The starting design was a nanobody modelled against a bacterial acyl carrier protein, with its CDR loops and part of its framework lying across the target's helices and neighbouring loops.

Target: MKAEQSEVVKIIHDANTQIDFDKLSPEIYLRDIGADSLDMMTILLGLQDKYGIEIPDEAVEKLNSVAAICDFINNT

Starting nanobody: QVQLQESGGGLVQAGGSLRLSCAASGSISSDAFMGWYRQAPGKQREFVAISNGRRSLYAGSVKGRFTISRDNAKNTVYLQMNSLEPEDTAVYYCNVIQNRQKYWGQGTQVTVSA

Predicted starting complex, target first:
């Protein structure tokens, strides 16, 4: 499975998050631009929905940026 | 504006079941996120379950015992709670997320006695 960064950005947009999209870049931590714990849950659900995967609880802390999310999905 | 009303809480013995309901007033989009959080006395509010209508995500502590479901025609989300334990005692809050806005209900008390 190969996730593109643009696809992940769209998932984050569609997750109804409070992040500042003007500051979004592949390496920036989502929590540093406004994501709270609820936003991370909507993003996680969107990722599982799009890619048909189940993300284990211990992996959630690694999903802190667009690039990190892509890396996780591409190595799953 | 969306207003949320929880119901179905109460007192139940350990091992028992309860079904919580959360009815939304106002307009709910088909792509809204709906979910449940809970707060025990002296603790921070914690995630229980969330759904986008196609998939659901559960906290590890409730996985296999709780089931979230959604009736879009009634703008209602449910939480079926089975095999209840005293540690599940909390105020349960419904939430809806749409249009970059987060809405919370007032909560319903669930008390699980030994």
């Amino acid at each position: 499975m190969k996730a593109e960064q643009s696809e992940v950005v769209k998932i984050i947009h569609d997750a109804n998050t409070q992040i500042d999209f003007d500051k979004l870049s592949p390496e920036i931590y989502l929590r540093d631009i406004g994501a709270d714990s609820l936003d991370m849950m909507t993003i996680l659900l969107g990722l599982q929905d799009k890619y048909g995967i189940e993300i284990p609880d211990e992996a959630v802390e690694k999903l802190n940026s667009v690039a990190a999310i892509c890396d996780f999905i591409n190595n799953t | 504006q969306v207003q949320l009303q929880e119901s179905g809480g109460g007192l139940v013995q350990a091992g028992g079941s309860l079904r919580l309901s959360c009815a939304a007033s106002g307009s709910i989009s088909s792509d809204a996120f709906m979910g449940w959080y809970r707060q025990a006395p002296g603790k921070q509010r914690e995630f229980v379950a969330i759904s986008n209508g196609r998939r659901s995500l559960y906290a590890g502590s409730v996985k296999g015992r709780f089931t979230i479901s959604r009736d879009n025609a009634k703008n209602t989300v449910y939480l079926q709670m089975n095999s209840l334990e005293p540690e599940d005692t909390a105020v349960y809050y419904c939430n809806v997320i749409q249009n970059r806005q987060k809405y919370w209900g007032q909560g319903t008390q669930v008390t699980v006695s030994a």

All structures and binding outcomes here were computed, not measured. Numbering runs sequentially along each chain rather than following an antibody scheme.

The binder's Phe33, Tyr37, Phe47, Leu57 and Ile97 covered a largely hydrophobic patch that included target Leu38, Met41, Leu44 and Leu45. On one side, CDR2 formed salt bridges with target Asp49. On the other, CDR3 met the loop around target Asn16 and paired with target Asp36 and Asp39.

The first trial made Ser56Thr in CDR2 and Asn99Glu in CDR3. Ser56 had grazed target Leu45, and Asn99 had made a backbone hydrogen bond to target Asn16. The variant's predicted affinity decreased. Thr56 sat much as before, but Glu99 had no steady contact, and neighbouring Arg100 lost its bond to target Thr17. A loosened CDR3 may have outweighed some new packing by binder Ile50. The starting design remained the parent, the best design so far.

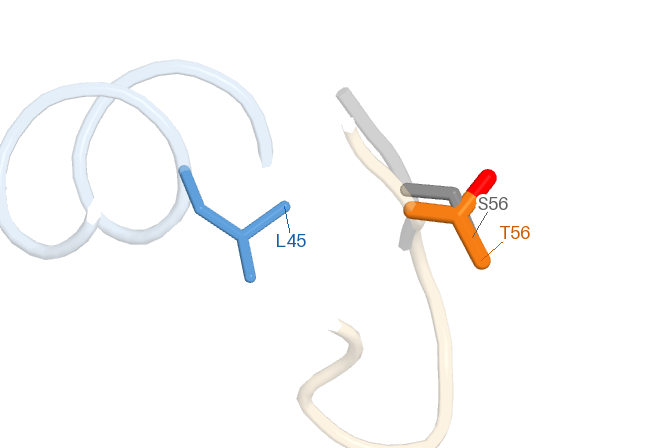
Ser56Thr beside target Leu45, with the old side chain gray, the new one orange and the target's residues blue. Here and below, any dashes link polar atoms that lie close in one sampled model; the discussion ignores those that don't recur across predictions.

Next came Arg54Tyr, Arg55Phe and Lys102Ile. Both CDR2 arginines had formed salt bridges with target Asp49, and Lys102 in CDR3 with target Asp36 and Asp39. The variant was predicted to bind far less strongly than the parent, and it had no reliable pose. Removing positive charges from both ends of an acidic site was the likely cause.

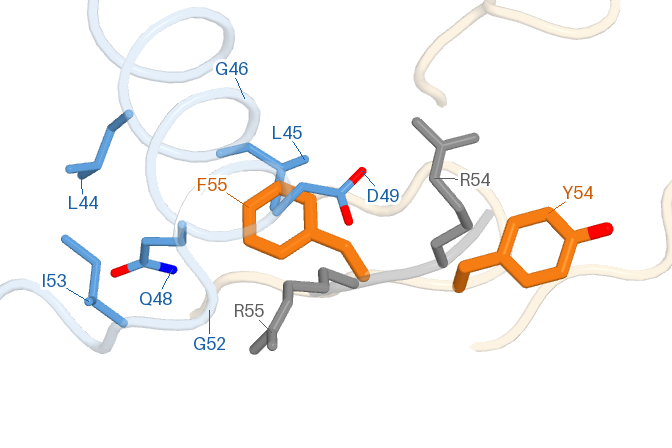
Arg55Phe and Arg54Tyr near target Gln48 and Asp49, with the variant laid onto the parent's pose.

The third trial combined Tyr58Lys, at a CDR2 position with no steady contact, and Ile97Val, where CDR3 rested on target Leu38. With these changes, predicted affinity rose. Val97 reached target Thr42 as well as Leu38, and framework Tyr37 gained hydrogen bonds to target Ser37 and the Leu38 backbone. The smaller valine may have allowed closer seating, though Lys58, still out of contact, could have helped through its charge. Both changes were carried forward.

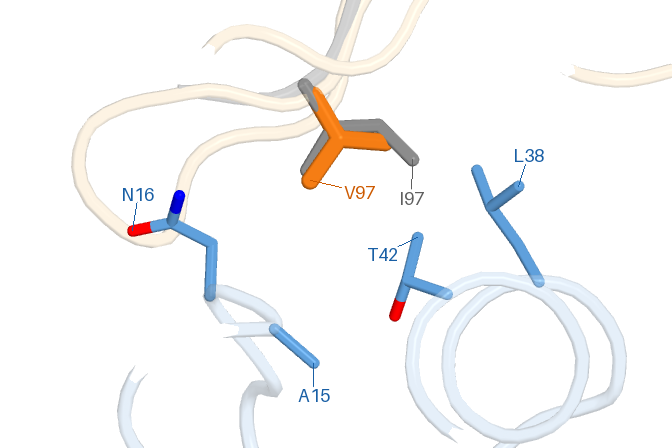
Ile97Val among target Ala15, Asn16, Leu38 and Thr42.

The fourth trial made Ile50Leu, Asn99Glu and Arg100His. Ile50 in CDR2 had only skimmed the hydrophobic patch. Asn99 had bonded to target Asn16, while Arg100 lay against target Asn16 and Phe21 and hydrogen-bonded along that loop. In the model, this looked like a better binder than the parent. Leu50 packed on target Met41, Thr42 and Leu45, and Glu99 kept the backbone bond this time. His100 preserved most of the loop contacts while adding packing and a hydrogen bond with target His13. Fuller packing at both spots plausibly helped, and all three changes entered the new parent.

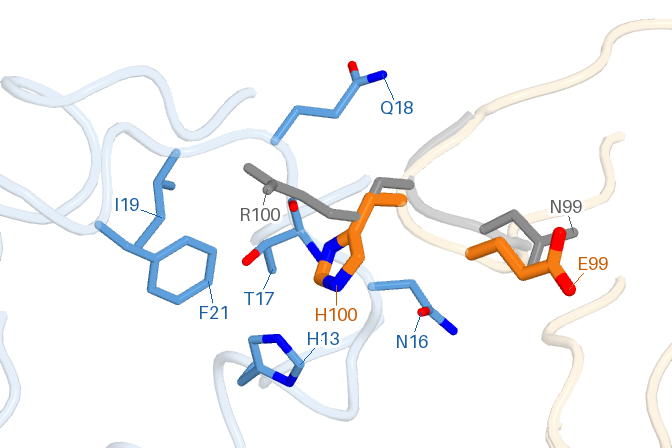
Arg100His and Asn99Glu beside target His13, Asn16, Thr17 and Phe21.

Leu50Arg and Arg55Lys followed. Leu50 had sat on the hydrophobic patch, and Arg55 against target Gln48, Asp49 and Gly52. Predicted binding after this pair was greatly reduced. Arg50 touched target Leu38, Thr42 and Leu45 but not Met41, and Lys55 retained only target Asp49. Burying a charge among nonpolar side chains was probably costly, and the shorter lysine covered less surface.

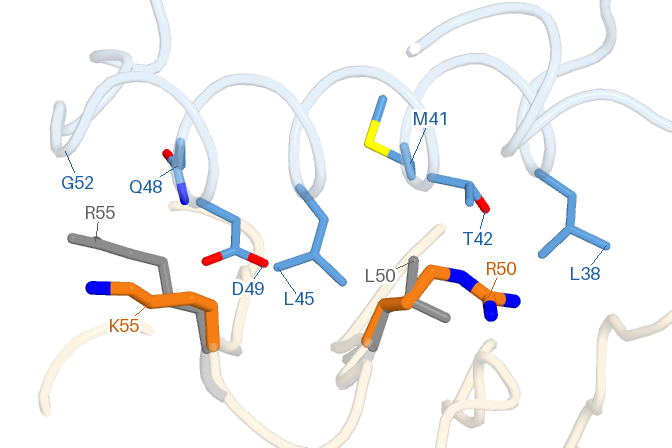
Leu50Arg and Arg55Lys with target Met41, Thr42, Leu45 and Asp49.

The sixth trial made Phe33Glu, Ser51Arg and Leu57Ser. Phe33 in CDR1 had covered target Ala15, Thr42 and Leu45. In CDR2, Ser51 had brushed target Leu45, and Leu57 had packed on target Met41 and Leu44. Computed affinity decreased sharply, and the model could not place the binder confidently. Charged and polar groups presumably made poor substitutes for the hydrophobic cover.

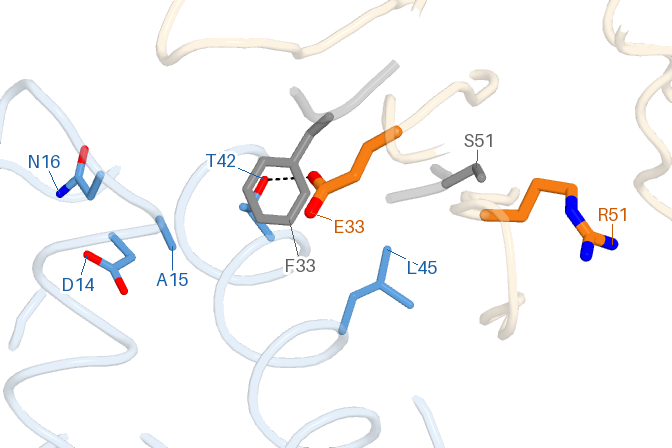
Phe33Glu and Ser51Arg near target Ala15, Thr42 and Leu45.

Then came Leu50Ile, Ser56Tyr and His100Pro. Leu50 had packed on target Met41, Thr42 and Leu45, Ser56 had been at the fringe, and His100 had held target His13 and the adjoining loop. The model suggested much weaker binding than the parent's. Ile50 lost target Thr42, and although Tyr56 gained a backbone bond to target Gln48, Pro100 merely grazed target Asn16. Proline has no backbone NH and restricts loop shape, which may explain why the hydrogen bonds at binder positions 99 and 100 vanished.

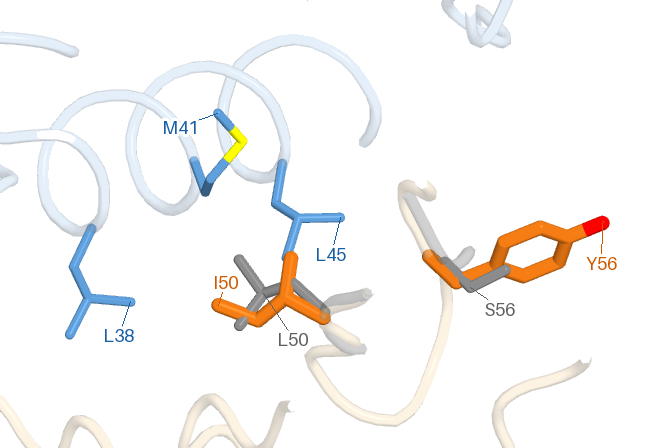
Leu50Ile and Ser56Tyr with target Leu38, Met41 and Leu45, the parent laid onto the variant's pose.

The eighth trial tested Ser56Thr, Glu99Asn and His100Lys. Ser56 had lightly touched target Leu45 and Gln48, Glu99 had bonded to target Asn16, and His100 had spanned target His13 to Phe21. With these, expected affinity fell. Thr56 and Asn99 reproduced the old contacts. Lys100 kept the backbone bonds but lost target Phe21 and the hydrogen bonds to target His13 and Thr17, suggesting that a flexible chain filled this site less well than the ring.

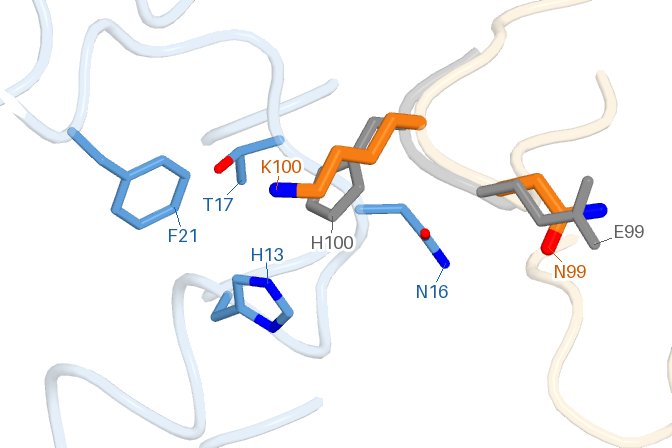
His100Lys and Glu99Asn beside target His13, Asn16, Thr17 and Phe21.

Leu57Ile and Lys102Arg were tried next. Leu57 had rested on target Met41 and Leu44, and Lys102 had combined its salt bridges with a hydrogen bond to target Gln18. This looked like a worse binder than the parent in the prediction. Ile57 added target Leu45 and Arg102 kept the salt bridges, but the Gln18 bond disappeared, as did binder Tyr37's bond to target Ser37. The bulkier arginine may have disturbed this corner despite having the same charge.

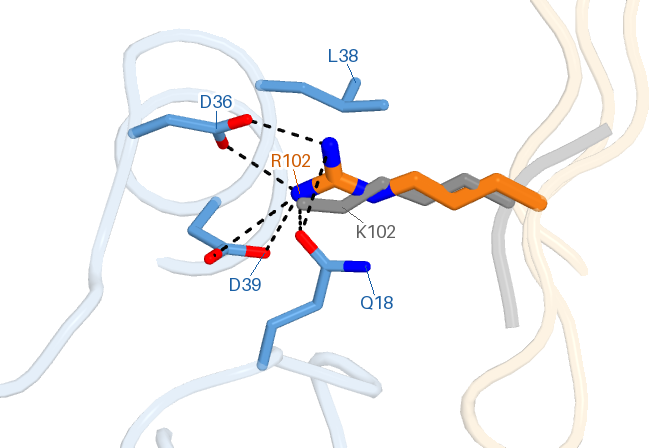
Lys102Arg with target Gln18, Asp36, Leu38 and Asp39.

The tenth trial made Phe33His, Leu50Phe and Gln98Thr. Phe33 and Leu50 had shared target Thr42 and Leu45, while Gln98 in CDR3 had just reached target Asn16. Binding, as modelled, was much reduced. His33 lost target Ala15, Phe50 traded target Thr42 for Leu38, and Thr98 made no steady contact. A more polar ring beside a bulkier neighbour probably upset the central packing.

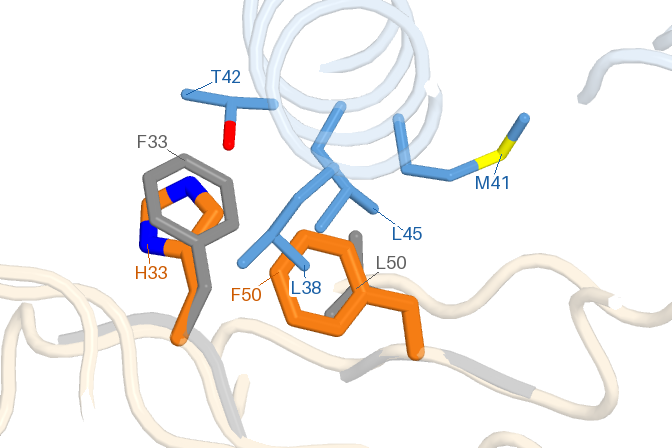
Leu50Phe and Phe33His with target Leu38, Met41, Thr42 and Leu45, the parent laid onto the variant's pose.

Phe33Ser was then paired with Lys102Arg, replacing the ring over target Ala15, Thr42 and Leu45 and the lysine at target Gln18, Asp36 and Asp39. The variant's predicted affinity decreased steeply. Ser33 hardly reached target Leu45, and Arg102 kept its salt bridges but lost target Gln18. Lys102Arg had accompanied a smaller drop earlier, so losing the ring likely did much of the damage.

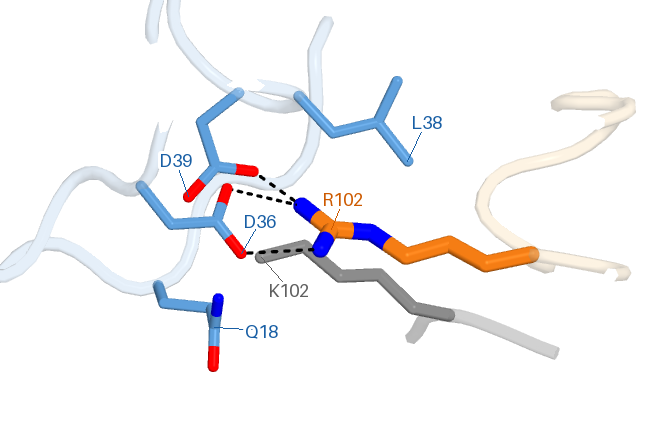
Lys102Arg beside target Gln18, Asp36, Leu38 and Asp39.

The twelfth trial made Leu50Ile and His100Arg, both returns to starting residues, plus Gln101Arg. Leu50 had packed on the hydrophobic patch, His100 had engaged target His13, and Gln101 had brushed target Gln18. By prediction, the variant bound less strongly than the parent. Ile50 again only skimmed the patch, Arg100 held the loop without target His13, and Arg101 stayed marginal. This supported a contribution from Leu50, His100 or both, without separating them.

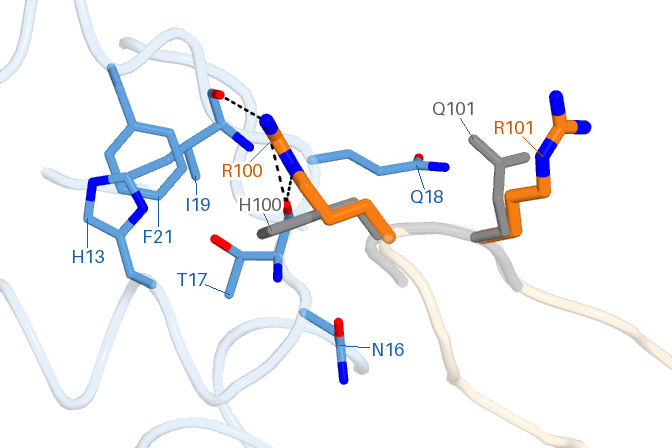
His100Arg and Gln101Arg near target His13, Asn16, Gln18 and Phe21.

Asn52Phe, Arg54Val and Asn95Leu came next. In CDR2, Asn52 had hydrogen-bonded to target Asp49 and Arg54 had formed a salt bridge with it, while Asn95 in CDR3 had touched target Leu38. With these changes, computed affinity fell a long way, and no dependable pose emerged. Nonpolar side chains could not replace the bonds to the aspartate, which probably contributed.

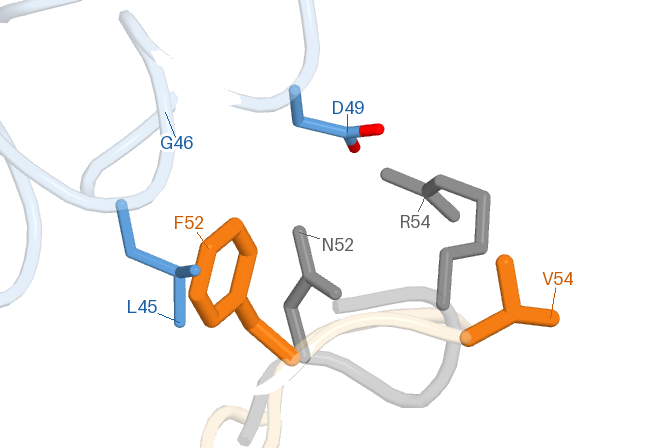
Asn52Phe and Arg54Val near target Leu45, Gly46 and Asp49, with the variant laid onto the parent's pose.

The fourteenth trial made Asn52Ser, Asn95Tyr and Gln101Thr. Asn52 had contacted target Leu45 and Asp49, Asn95 had lain on target Leu38, and Gln101 had been peripheral. The modelled variant looked like a far worse binder than the parent. Ser52 preserved both contacts and Thr101 remained peripheral, but Tyr95 scarcely touched target Leu38. Binder Phe33 also lost target Ala15, and binder Leu50 lost target Met41. The large tyrosine may have displaced the binder, though the contacts did not clearly explain so large a drop.

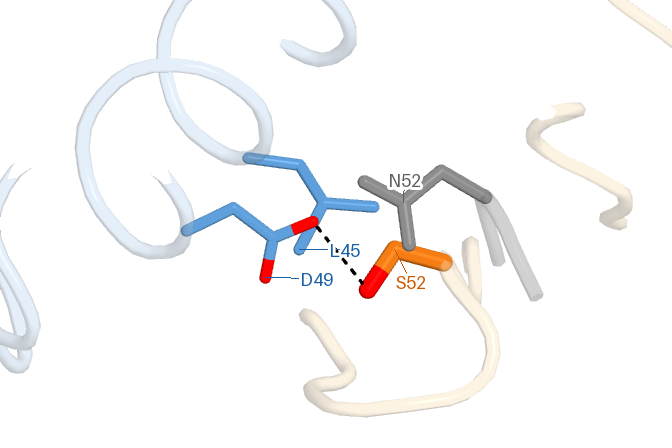
Asn52Ser with target Leu45 and Asp49.

Asp31Gly and Phe33Leu then altered CDR1, where Asp31 had grazed target Asn16 and Phe33 had covered target Ala15, Thr42 and Leu45. Expected binding afterwards was strongly reduced. Gly31 made no steady contact, Leu33 missed target Ala15, and binder Leu50 and Val97 both lost target Thr42. Hydrophobicity alone seemed insufficient at position 33, although glycine could also have loosened the loop.

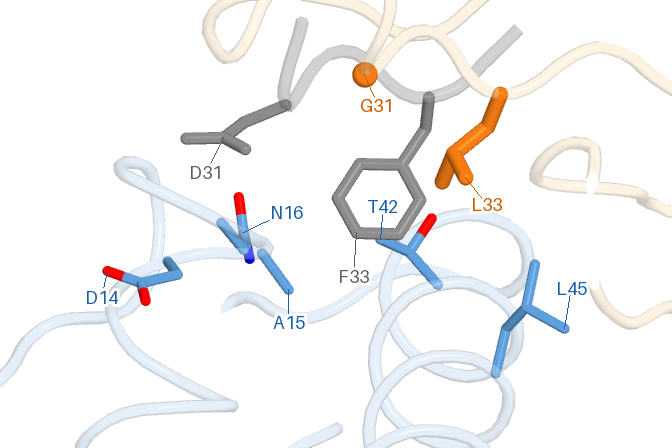
Phe33Leu and Asp31Gly near target Ala15, Asn16, Thr42 and Leu45.

The sixteenth trial made Val97Asn and His100Leu. Val97 had packed on target Asn16, Leu38 and Thr42, and His100 had bonded to target His13 and the nearby loop. Predicted affinity decreased greatly. Asn97 made only glancing contacts, and Leu100 kept just its packing on target Asn16. The likely problem was polarity misplaced at both sites, added to a nonpolar contact and removed from a hydrogen-bonding one.

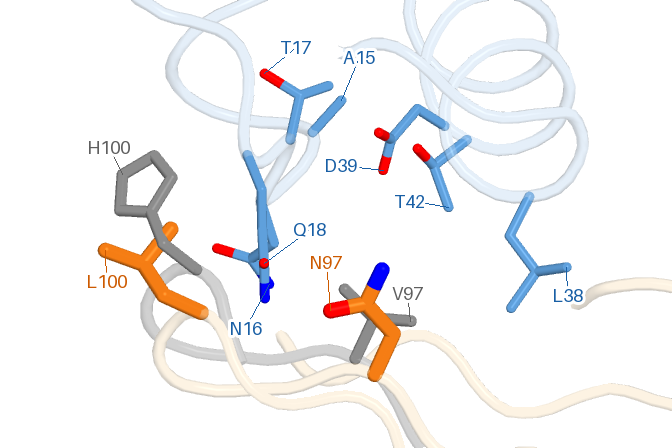
His100Leu and Val97Asn with target Asn16, Thr17, Gln18, Leu38 and Thr42.

Phe33Ile and Arg54Lys followed, changing the ring over target Ala15, Thr42 and Leu45 and the arginine paired with target Asp49. The model indicated that this variant bound far less strongly than the parent. Like leucine, Ile33 missed target Ala15, and Lys54 made no salt bridge. Both replacements kept the general chemistry but apparently lacked the reach.

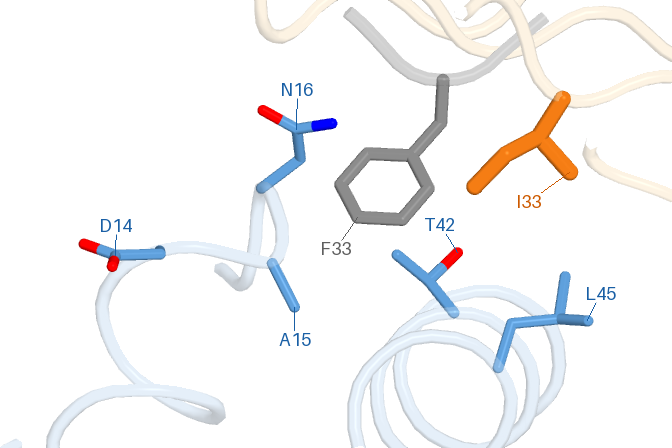
Phe33Ile near target Ala15, Thr42 and Leu45.

The eighteenth trial made Ser51Asn, Asn52Phe and Arg55Gly. Ser51 had brushed target Leu45, Asn52 had bonded to target Asp49, and Arg55 had lain along target Gln48, Asp49 and Gly52. With these, modelled affinity fell sharply. The binder adopted a different pose, with Phe52 on target Val9 and Phe21 and neither Asn51 nor Gly55 in steady contact. Losing CDR2's hold around target Asp49 probably let it move.

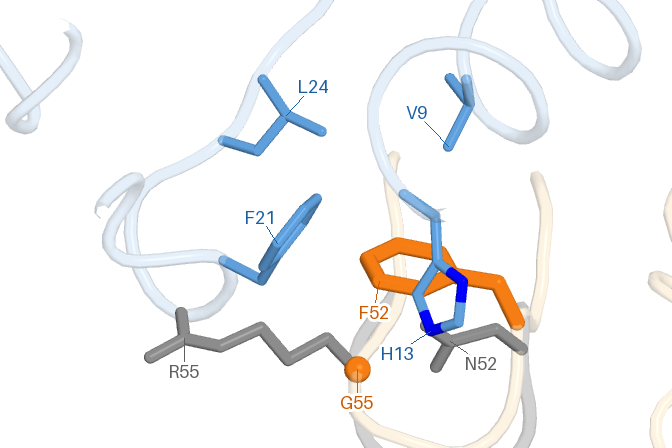
Arg55Gly and Asn52Phe with target Val9, His13, Phe21 and Leu24, the parent laid onto the variant's pose.

The best design overall came from the fourth trial and carried Ile50Leu, Tyr58Lys, Ile97Val, Asn99Glu and Arg100His. It was predicted to bind far better than the start, with a confidently modelled interface.

Final nanobody: QVQLQESGGGLVQAGGSLRLSCAASGSISSDAFMGWYRQAPGKQREFVALSNGRRSLKAGSVKGRFTISRDNAKNTVYLQMNSLEPEDTAVYYCNVVQEHQKYWGQGTQVTVSA

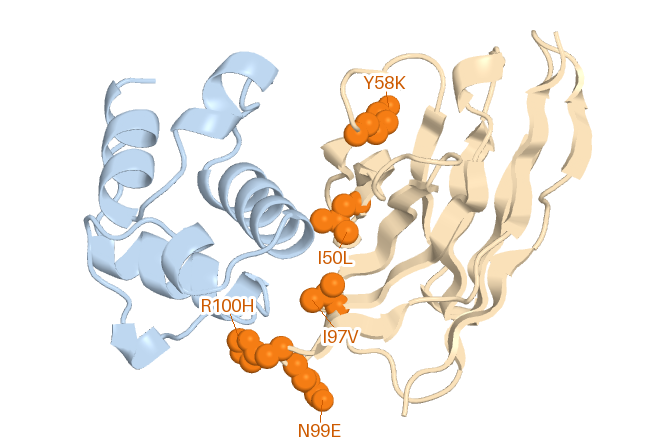
The final complex, with the target pale blue, the binder pale orange and side chains that differ from the start as orange spheres.

Because changes always came in groups, preferences at single positions remained inferences. The predictions favored closely fitted nonpolar cover over target Leu38, Met41, Thr42, Leu44 and Leu45, supplied by binder Phe33, Leu50, Leu57 and Val97 alongside framework Tyr37, Phe47 and Trp104. Of the residues tried at position 33, only phenylalanine was seen to pack on target Ala15.

Around that centre, they favored polar partners with enough reach: a small hydrogen-bonding residue at binder position 52 and arginines at 54 and 55 by target Asp49, and Lys102 for target Gln18, Asp36 and Asp39. Binder His100 suited target His13 and Phe21, while the backbone at 99 and 100 bonded to the target's Asn16 loop.

The predictions argued against charge or extra bulk in the hydrophobic centre, nonpolar replacements facing the aspartates, and proline or leucine at binder position 100. Even swaps between lysine and arginine, or leucine and isoleucine, could not be assumed harmless.